Student: The target is a TF-B3 domain-containing protein from Phaseoleae, the bean tribe. Its sequence is: MAASSSNSGRGKGMVEGKKEAKEIQFNDELQLEFILDAGIVKDCELSLPYGVQLTNDKWNLFLPLLGFEETLIGFLKEEEDVREGIQVNVYDRGGHEFEMMLKKWVKDSNEFYVLNRGWFSFCNQHGLGQEDLIALRGFRHSITDMLSFVVTFRRMR

The starting design is a 72-residue minibinder: MKIVKRYKEIFEVEGYIIPALIEEDEDGNAVVFVEFNGIPWAIILRNKGYTEEELREKIKDSLKEIIEVSKQ

A model of the two together, with the target as the first chain:
Amino acid sequence: MAASSSNSGRGKGMVEGKKEAKEIQFNDELQLEFILDAGIVKDCELSLPYGVQLTNDKWNLFLPLLGFEETLIGFLKEEEDVREGIQVNVYDRGGHEFEMMLKKWVKDSNEFYVLNRGWFSFCNQHGLGQEDLIALRGFRHSITDMLSFVVTFRRMR
Amino acid sequence: MKIVKRYKEIFEVEGYIIPALIEEDEDGNAVVFVEFNGIPWAIILRNKGYTEEELREKIKDSLKEIIEVSKQ
């Protein structure tokens, strides 16, 4: 039924003369097959997705604490100090790697995370901007054991 | 910035009943938290110059987009 519709993703090579990018799905696991097939996701364990609608800030991705921290806490190591910032890798669905910094900010009793130092490049690569939707999924890299994220998106034209 | 309002509001959008938690800061920005089909969402709205009614309409617009991407 709602199964990704049988044609999501599989027909990309079949429509090479015509772009059909509007079928990019946030929660369609078939859109993540490159990442899973690349063997970089430790134990094939991806977190559940966390969705964000973007602002016009292309330098910083703000990740409000509610919802995101629950997913993140399960992946953090004791030695990783998010208040100091940790280096992470962010992947698009095709496996392109973007190095970034994830840091927890605590200000006036408000807490949130920021992903930066690479978010601008990610947004430029994919034409992302205000009102676009993204979904982040966390994982441990199978080789480096670095905290990593895969980001899928839908541009809202 | 400091959160100065935090409240819940229920939105009815395209036949769905969607509870939302809304946080507004002292500069008039808002963060809206919803869960739809098991996925948590954060909608970040810069509320500069919006009336309360305009803010609600912007939230409804975002919820329509979330519903759309979640159905596909």
């Amino acid at each position: 039924m709602a199964a990704s519709s049988s044609n999501s993703g599989r027909g990309k090579g079949m429509v090479e003369g015509k772009k059909e990018a509007k079928e990019i799905q946030f929660n369609d696991e078939l859109q993540l097959e490159f990442i899973l097939d690349a063997g970089i996701v430790k134990d094939c364990e991806l977190s559940l997705p966390y969705g964000v609608q973007l602002t016009n800030d292309k330098w910083n991705l703000f990740l409000p604490l509610l919802g995101f921290e629950e997913t993140l806490i399960g992946f953090l190591k004791e030695e990783e100090d998010v208040r100091e910032g940790i280096q992470v890798n962010v992947y698009d669905r095709g496996g392109h790697e973007f190095e970034m910094m994830l840091k927890k900010w605590v200000k006036d009793s408000n807490e949130f995370y920021v992903l930066n130092r690479g978010w601008f490049s990610f947004c430029n690569q994919h034409g992302l901007g205000q009102e676009d939707l993204i979904a982040l999924r966390g994982f441990r890299h199978s080789i480096t054991d670095m905290l990593s994220f895969v980001v899928t998106f839908r541009r809202m034209r | 910035m400091k959160i100065v309002k935090r409240y819940k509001e229920i939105f009815e959008v395209e036949g769905y009943i969607i509870p939302a938690l809304i946080e507004e800061d002292e500069d008039g920005n808002a963060v809206v938290f919803v869960e739809f089909n098991g996925i948590p969402w954060a909608i970040i709205l810069r509320n500069k110059g919006y009336t309360e009614e305009e803010l609600r309409e912007k939230i409804k617009d975002s919820l329509k987009e979330i519903i759309e991407v979640s159905k596909q």

Where does it sit on the target?

Tutor: Along the edge of a sheet. All the structures and binding outcomes here are predictions, with no measurements behind them. The binder's fourth strand pairs with a target strand, through backbone hydrogen bonds from P40 and A42 to the target's G51 and from A42 to its Q53. The binder's V31, F33, A42 and I44 gather around target P64, while W41 and the helix residue V69 cover target F26 and L133.

Student: What does F33→V do in the binder's third strand?

Tutor: Predicted binding is about the same. Phenylalanine rests against the target's P64 and L66, and the smaller valine reaches both, so a large ring seems unnecessary. Elsewhere, binder I3 and I39 pick up target N110 and I24 respectively, while binder E65 comes near the similarly charged target E131. The starting design remains the current lead.

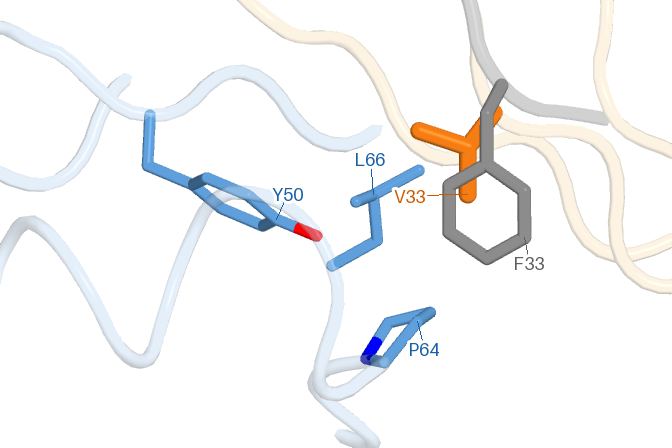
F33→V beside target Y50, P64 and L66, with the old side chain gray, the new one orange and target residues blue. Dashes in these pictures mark polar contacts in a single prediction; only those that persist from model to model count as bonds in the text.

Student: And R46→H, in the fourth strand?

Tutor: The modelled interaction is essentially unchanged. Arginine only grazes the target's N56 and D57, whereas histidine settles against its T55. That exchange brings no evident advantage, so R46 stays.

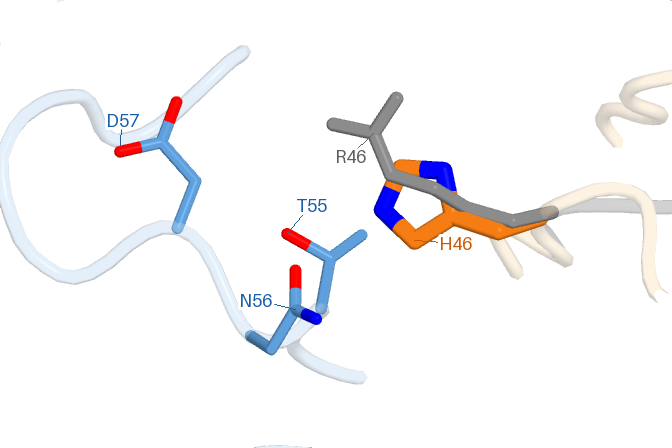
R46→H with target T55, N56 and D57.

Student: What about A42→L, in the same strand?

Tutor: This mutant is predicted to bind worse, and it is dropped. Alanine pairs with the backbone of target G51 and Q53 and touches P64. Leucine may be too bulky where the chains come so close, but the mutant cannot be placed reliably, so crowding is only an inference.

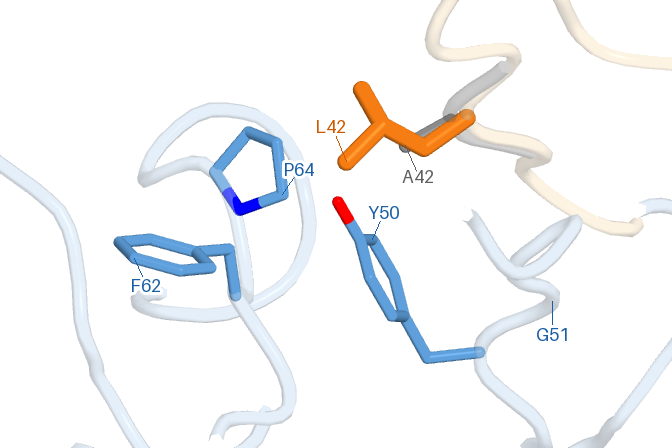
A42→L laid onto the earlier design's pose, with target Y50, G51, F62 and P64.

Student: How does its neighbor respond to I43→Q?

Tutor: That mutation is computed to be unfavorable, so I43 stays. Isoleucine hardly reaches the target's Q53, and the mutant's position is uncertain, so the contacts do not explain the loss. Isoleucine suits strands well and might help hold this one in shape.

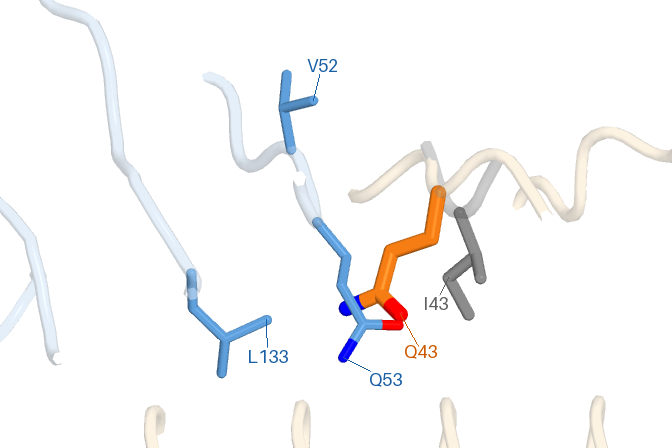
I43→Q overlaid on the earlier pose, near target V52, Q53 and L133.

Student: And I44→V, one residue along?

Tutor: The mutant is expected to be a weaker binder and is set aside. Isoleucine lies against the target's T55 and P64. Valine has the same branching but one carbon fewer, so it may fall short of that surface, though there is no dependable model of its contacts.

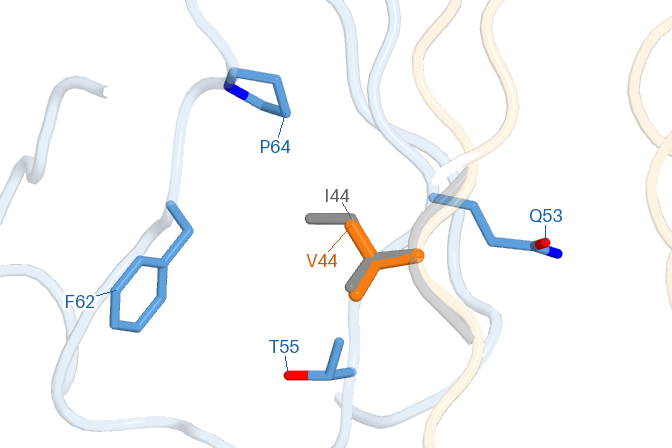
I44→V placed on the earlier pose, with target Q53, T55, F62 and P64.

Student: What happens with E68→K, in the helix?

Tutor: Predicted binding hardly moves, and E68 stays. Glutamate only brushes the target's R154, and lysine finds no consistent partner. In this design the position seems too loosely engaged for its charge to matter.

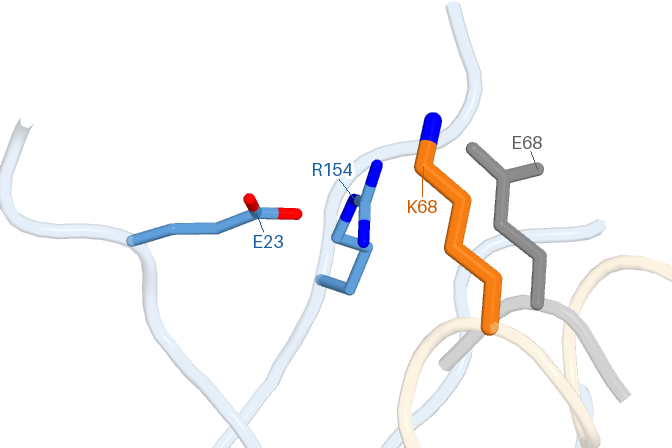
E68→K with target E23 and R154.

Student: Back in the third strand, what does F33→H do?

Tutor: It is predicted to bind better, and this mutant becomes the current lead. Histidine lies on the target's P64 and L66, just as phenylalanine and valine do, so the contacts alone do not account for the gain. Perhaps a smaller, more polar ring keeps a flat face against proline while suiting the nearby water better.

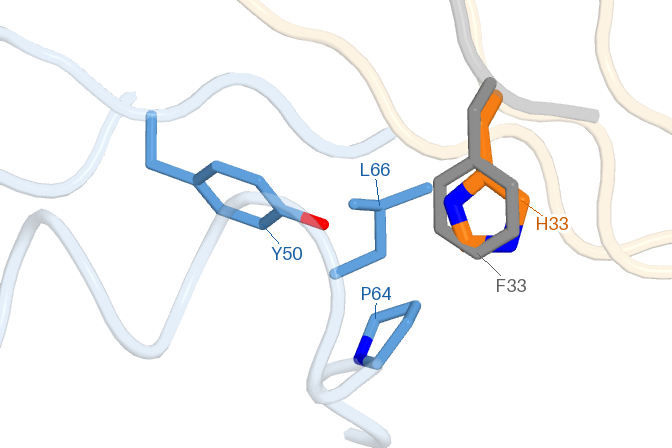
F33→H beside target Y50, P64 and L66.

Student: What about Q72→T, at the binder's C-terminus?

Tutor: It is computed to be neutral against the current lead and is not carried forward. Glutamine makes a hydrogen bond to the target's R154, while threonine has no lasting contact. A bond at a chain end, probably competing with water, may be worth little.

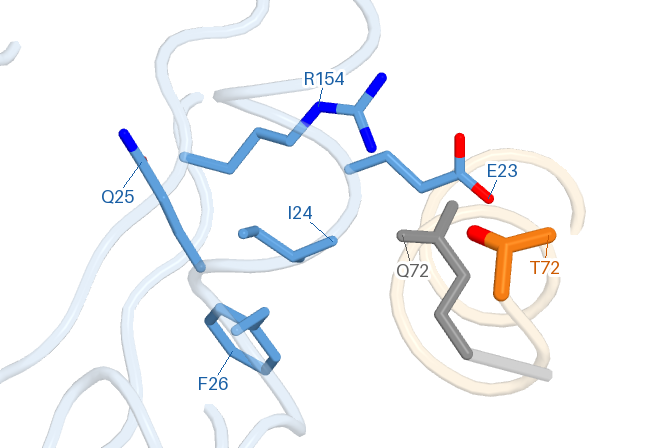
Q72→T with target E23, I24, Q25, F26 and R154.

Student: And E65→K, in the helix?

Tutor: The modelled interaction gets much stronger. Glutamate makes a hydrogen bond to the target's Q53 and touches M156, but it also puts a negative charge near the target's E131. Lysine gives up that hydrogen bond, keeps M156 and forms a salt bridge with E131. Binder V69 now reaches M156 too. Turning repulsion into attraction is the likely reason for the gain. The current lead now carries H33 and K65.

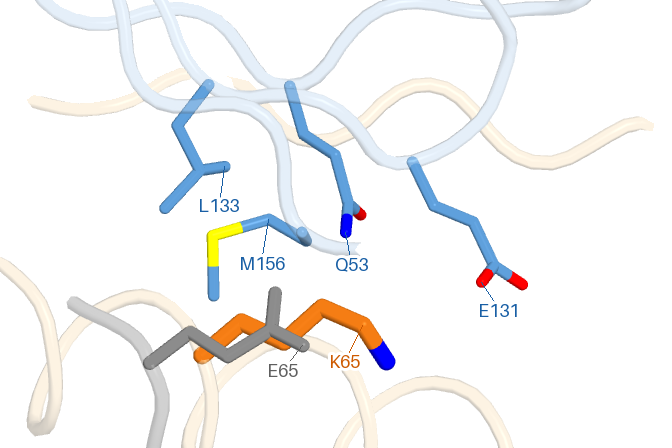
E65→K among target Q53, E131, L133 and M156.

Student: What does lysine do in the fourth strand, with I44→K?

Tutor: That is computed to be strongly unfavorable, so I44 is retained. In the current lead, isoleucine sits against the target's T55 and F62. The mutant has no trustworthy bound arrangement, but a charge would plausibly be costly on this largely nonpolar surface. Together with valine's result, this suggests that both size and hydrophobicity matter here.

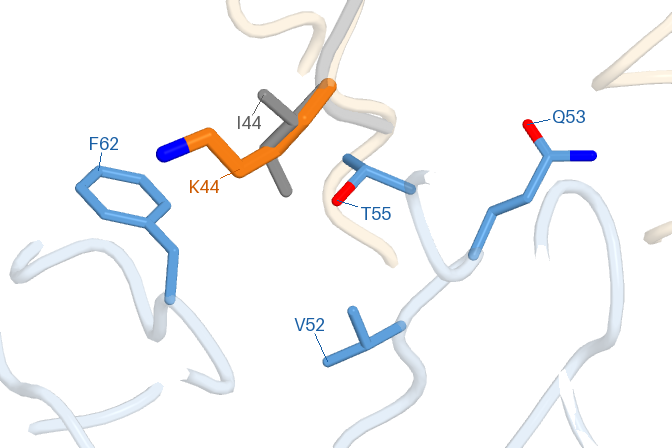
I44→K superimposed on the earlier pose, with target V52, Q53, T55 and F62.

Student: And in the helix, with V69→K?

Tutor: This mutant is predicted to bind far worse and is discarded. Valine nestles among the target's F26, L133, R154 and M156. Lysine keeps the last three and adds a backbone hydrogen bond with R154, but loses F26. The salt bridge that binder E68 makes with R154 in the current lead also disappears. A long, positive side chain probably fits poorly in a greasy hollow bordered by arginine.

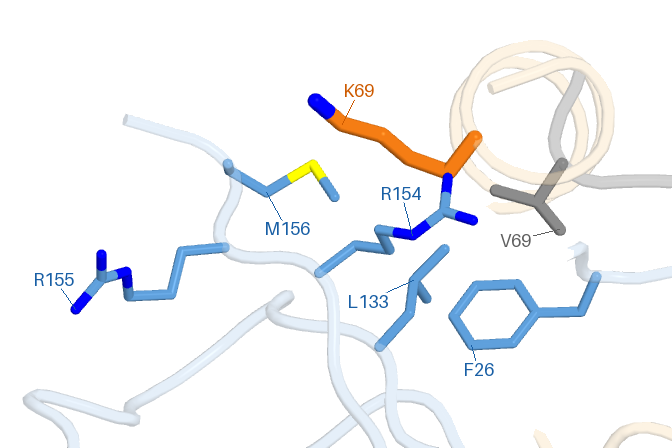
V69→K with target F26, L133, R154, R155 and M156.

Student: How does A42→L fare now that H33 and K65 are present?

Tutor: It is expected to give a much weaker binder than the current lead, so alanine stays. The backbone bonds to target G51 and Q53 survive, but packing shifts from the target's Y50 and P64 to F62, L63 and P64. Binder V31 loses P64 and E68 loses its salt bridge, while binder I3 and Q72 gain contacts with target N110 and N27 respectively. The extra bulk seems to nudge the binder out of its seat.

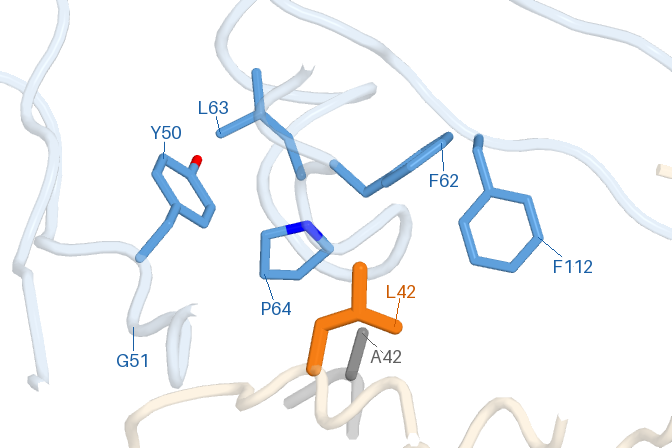
A42→L among target Y50, G51, F62, L63, P64 and F112.

Student: What about I39→V, earlier in that strand?

Tutor: The modelled interaction holds steady, and I39 is kept. Isoleucine touches the target's P49, and valine touches both P49 and Q25. The same shortening that hurts at binder position 44 is tolerated here, perhaps because these target loops are more accommodating.

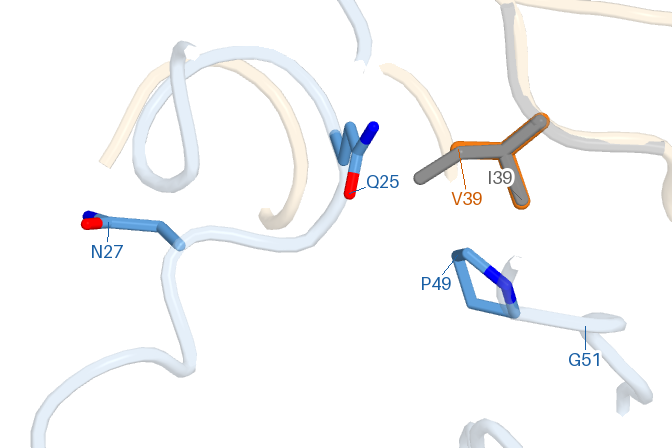
I39→V with target Q25, N27, P49 and G51.

Student: What follows from E68→L, in the helix?

Tutor: There is no clear change in predicted binding, and the current lead stands. Glutamate's salt bridge with target R154 is gone, and leucine only skims M156. The bridge therefore seems dispensable, which cautions against blaming its loss for the V69→K and A42→L results.

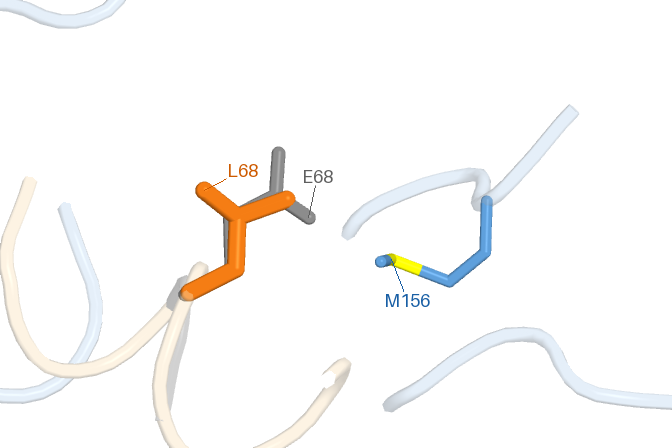
E68→L near target M156, with the old binder laid onto the new pose.

Student: And I3→F, in the binder's N-terminal loop?

Tutor: It is computed to be about neutral and is not adopted. Isoleucine makes only glancing contact with the target's N110, while phenylalanine leans on it. A ring against a polar loop residue probably buries little useful surface.

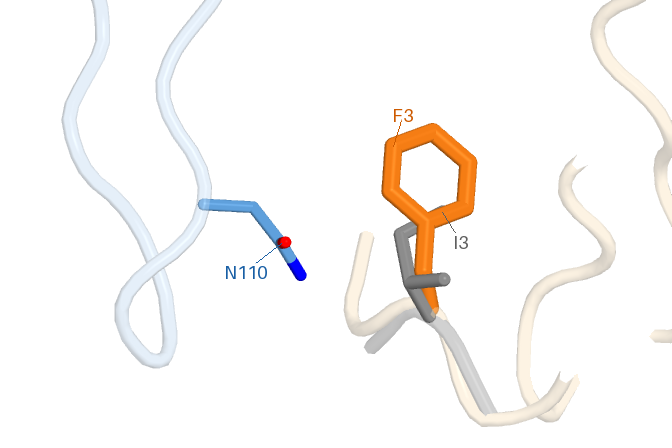
I3→F near target N110, with the old binder overlaid on the new pose.

Student: What about a polar residue there, I3→Q?

Tutor: This mutant is predicted to bind about as well as the current lead, so I3 stays. The faint touch on target N110 gives way to no persistent contact, although binder K2 and I44 gain target D108 and P64 respectively. With aliphatic, aromatic and polar residues faring alike, position 3 looks peripheral.

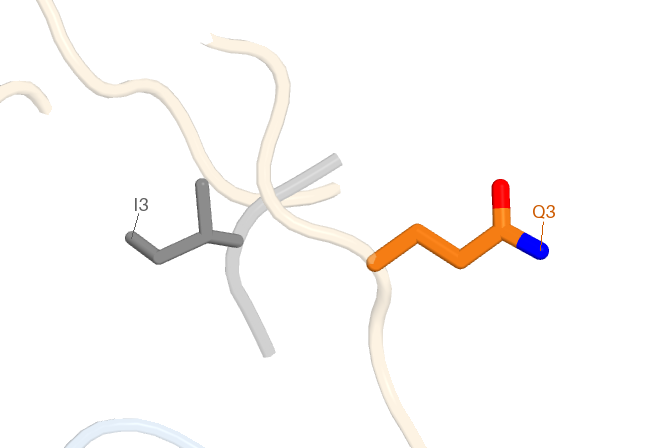
I3→Q with the old binder laid onto the new pose and no target residue close enough to draw.

Student: What does I66→L do in the helix?

Tutor: The modelled interaction gets much weaker, and isoleucine is kept. Both isomers touch the target's L133, so that contact does not explain it. Elsewhere, binder Y16 and S70 meet target I24, and binder E68 loses its bridge to target R154. Moving the side chain's branch point may alter how the helix sits.

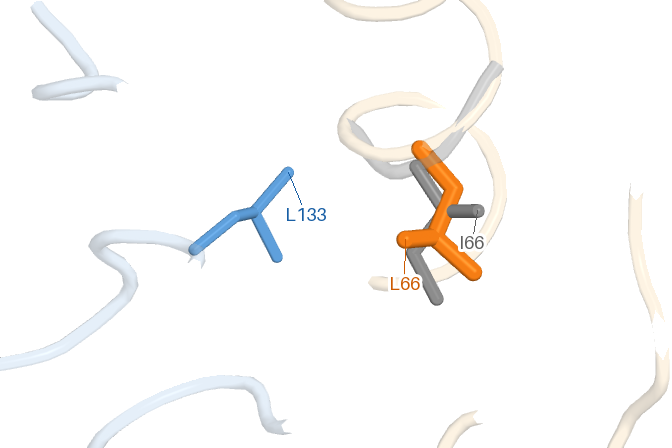
I66→L beside target L133, with the old binder superimposed on the new pose.

Student: And V69→L, a turn further along?

Tutor: It is expected to be a far weaker binder, so valine stays. Leucine retains the target's F26, L133 and R154 but loses M156, while binder N37 picks up target Q25. Since leucine is uncharged, charge alone cannot explain both losses at this position. The hollow seems to favor valine's compact shape.

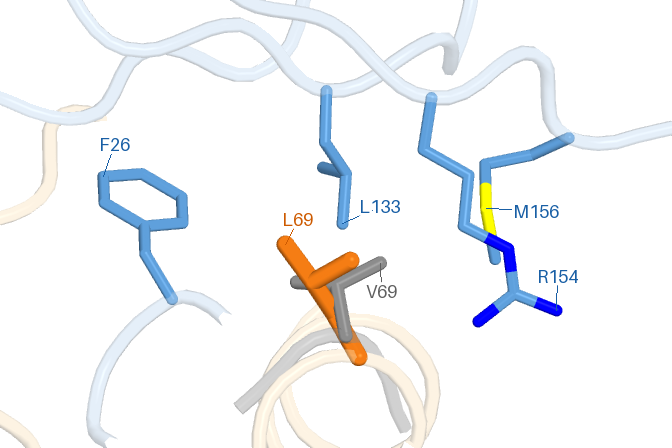
V69→L among target F26, L133, R154 and M156.

Student: Which design comes out best overall?

Tutor: The one carrying F33→H and E65→K. It is predicted to bind far better than the start, with a confidently modelled interface. Its sequence is: MKIVKRYKEIFEVEGYIIPALIEEDEDGNAVVHVEFNGIPWAIILRNKGYTEEELREKIKDSLKKIIEVSKQ

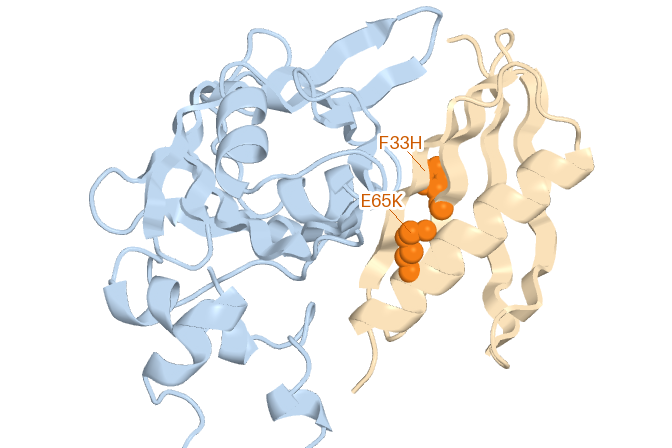
The whole final complex, with the target pale blue, the binder pale orange and the changed side chains, H33 and K65, as orange spheres.

Student: So what does this target want from a binder?

Tutor: The predictions favor a strand paired with the target's G51 and Q53, with a small alanine at binder position 42 and isoleucines at 43 and 44. Binder P40 and W41 also sit in this core, though no mutation tests them. Over the target's P64 and L66, histidine at binder position 33 is preferred to phenylalanine or valine.

On the binder's helix, they favor a positive residue at 65 facing target E131, along with the beta-branched I66 and V69 against the nonpolar patch around target L133. Binder positions 3, 39, 46, 68 and 72 tolerate the substitutions tried, without gaining from them. The predictions argue against a negative charge at 65, extra bulk at 42 or 69, glutamine at 43, and a shorter or charged side chain at 44. Even exchanging one hydrophobic residue for a similar one is computed to be costly at 44, 66 and 69, where exact shape appears to matter.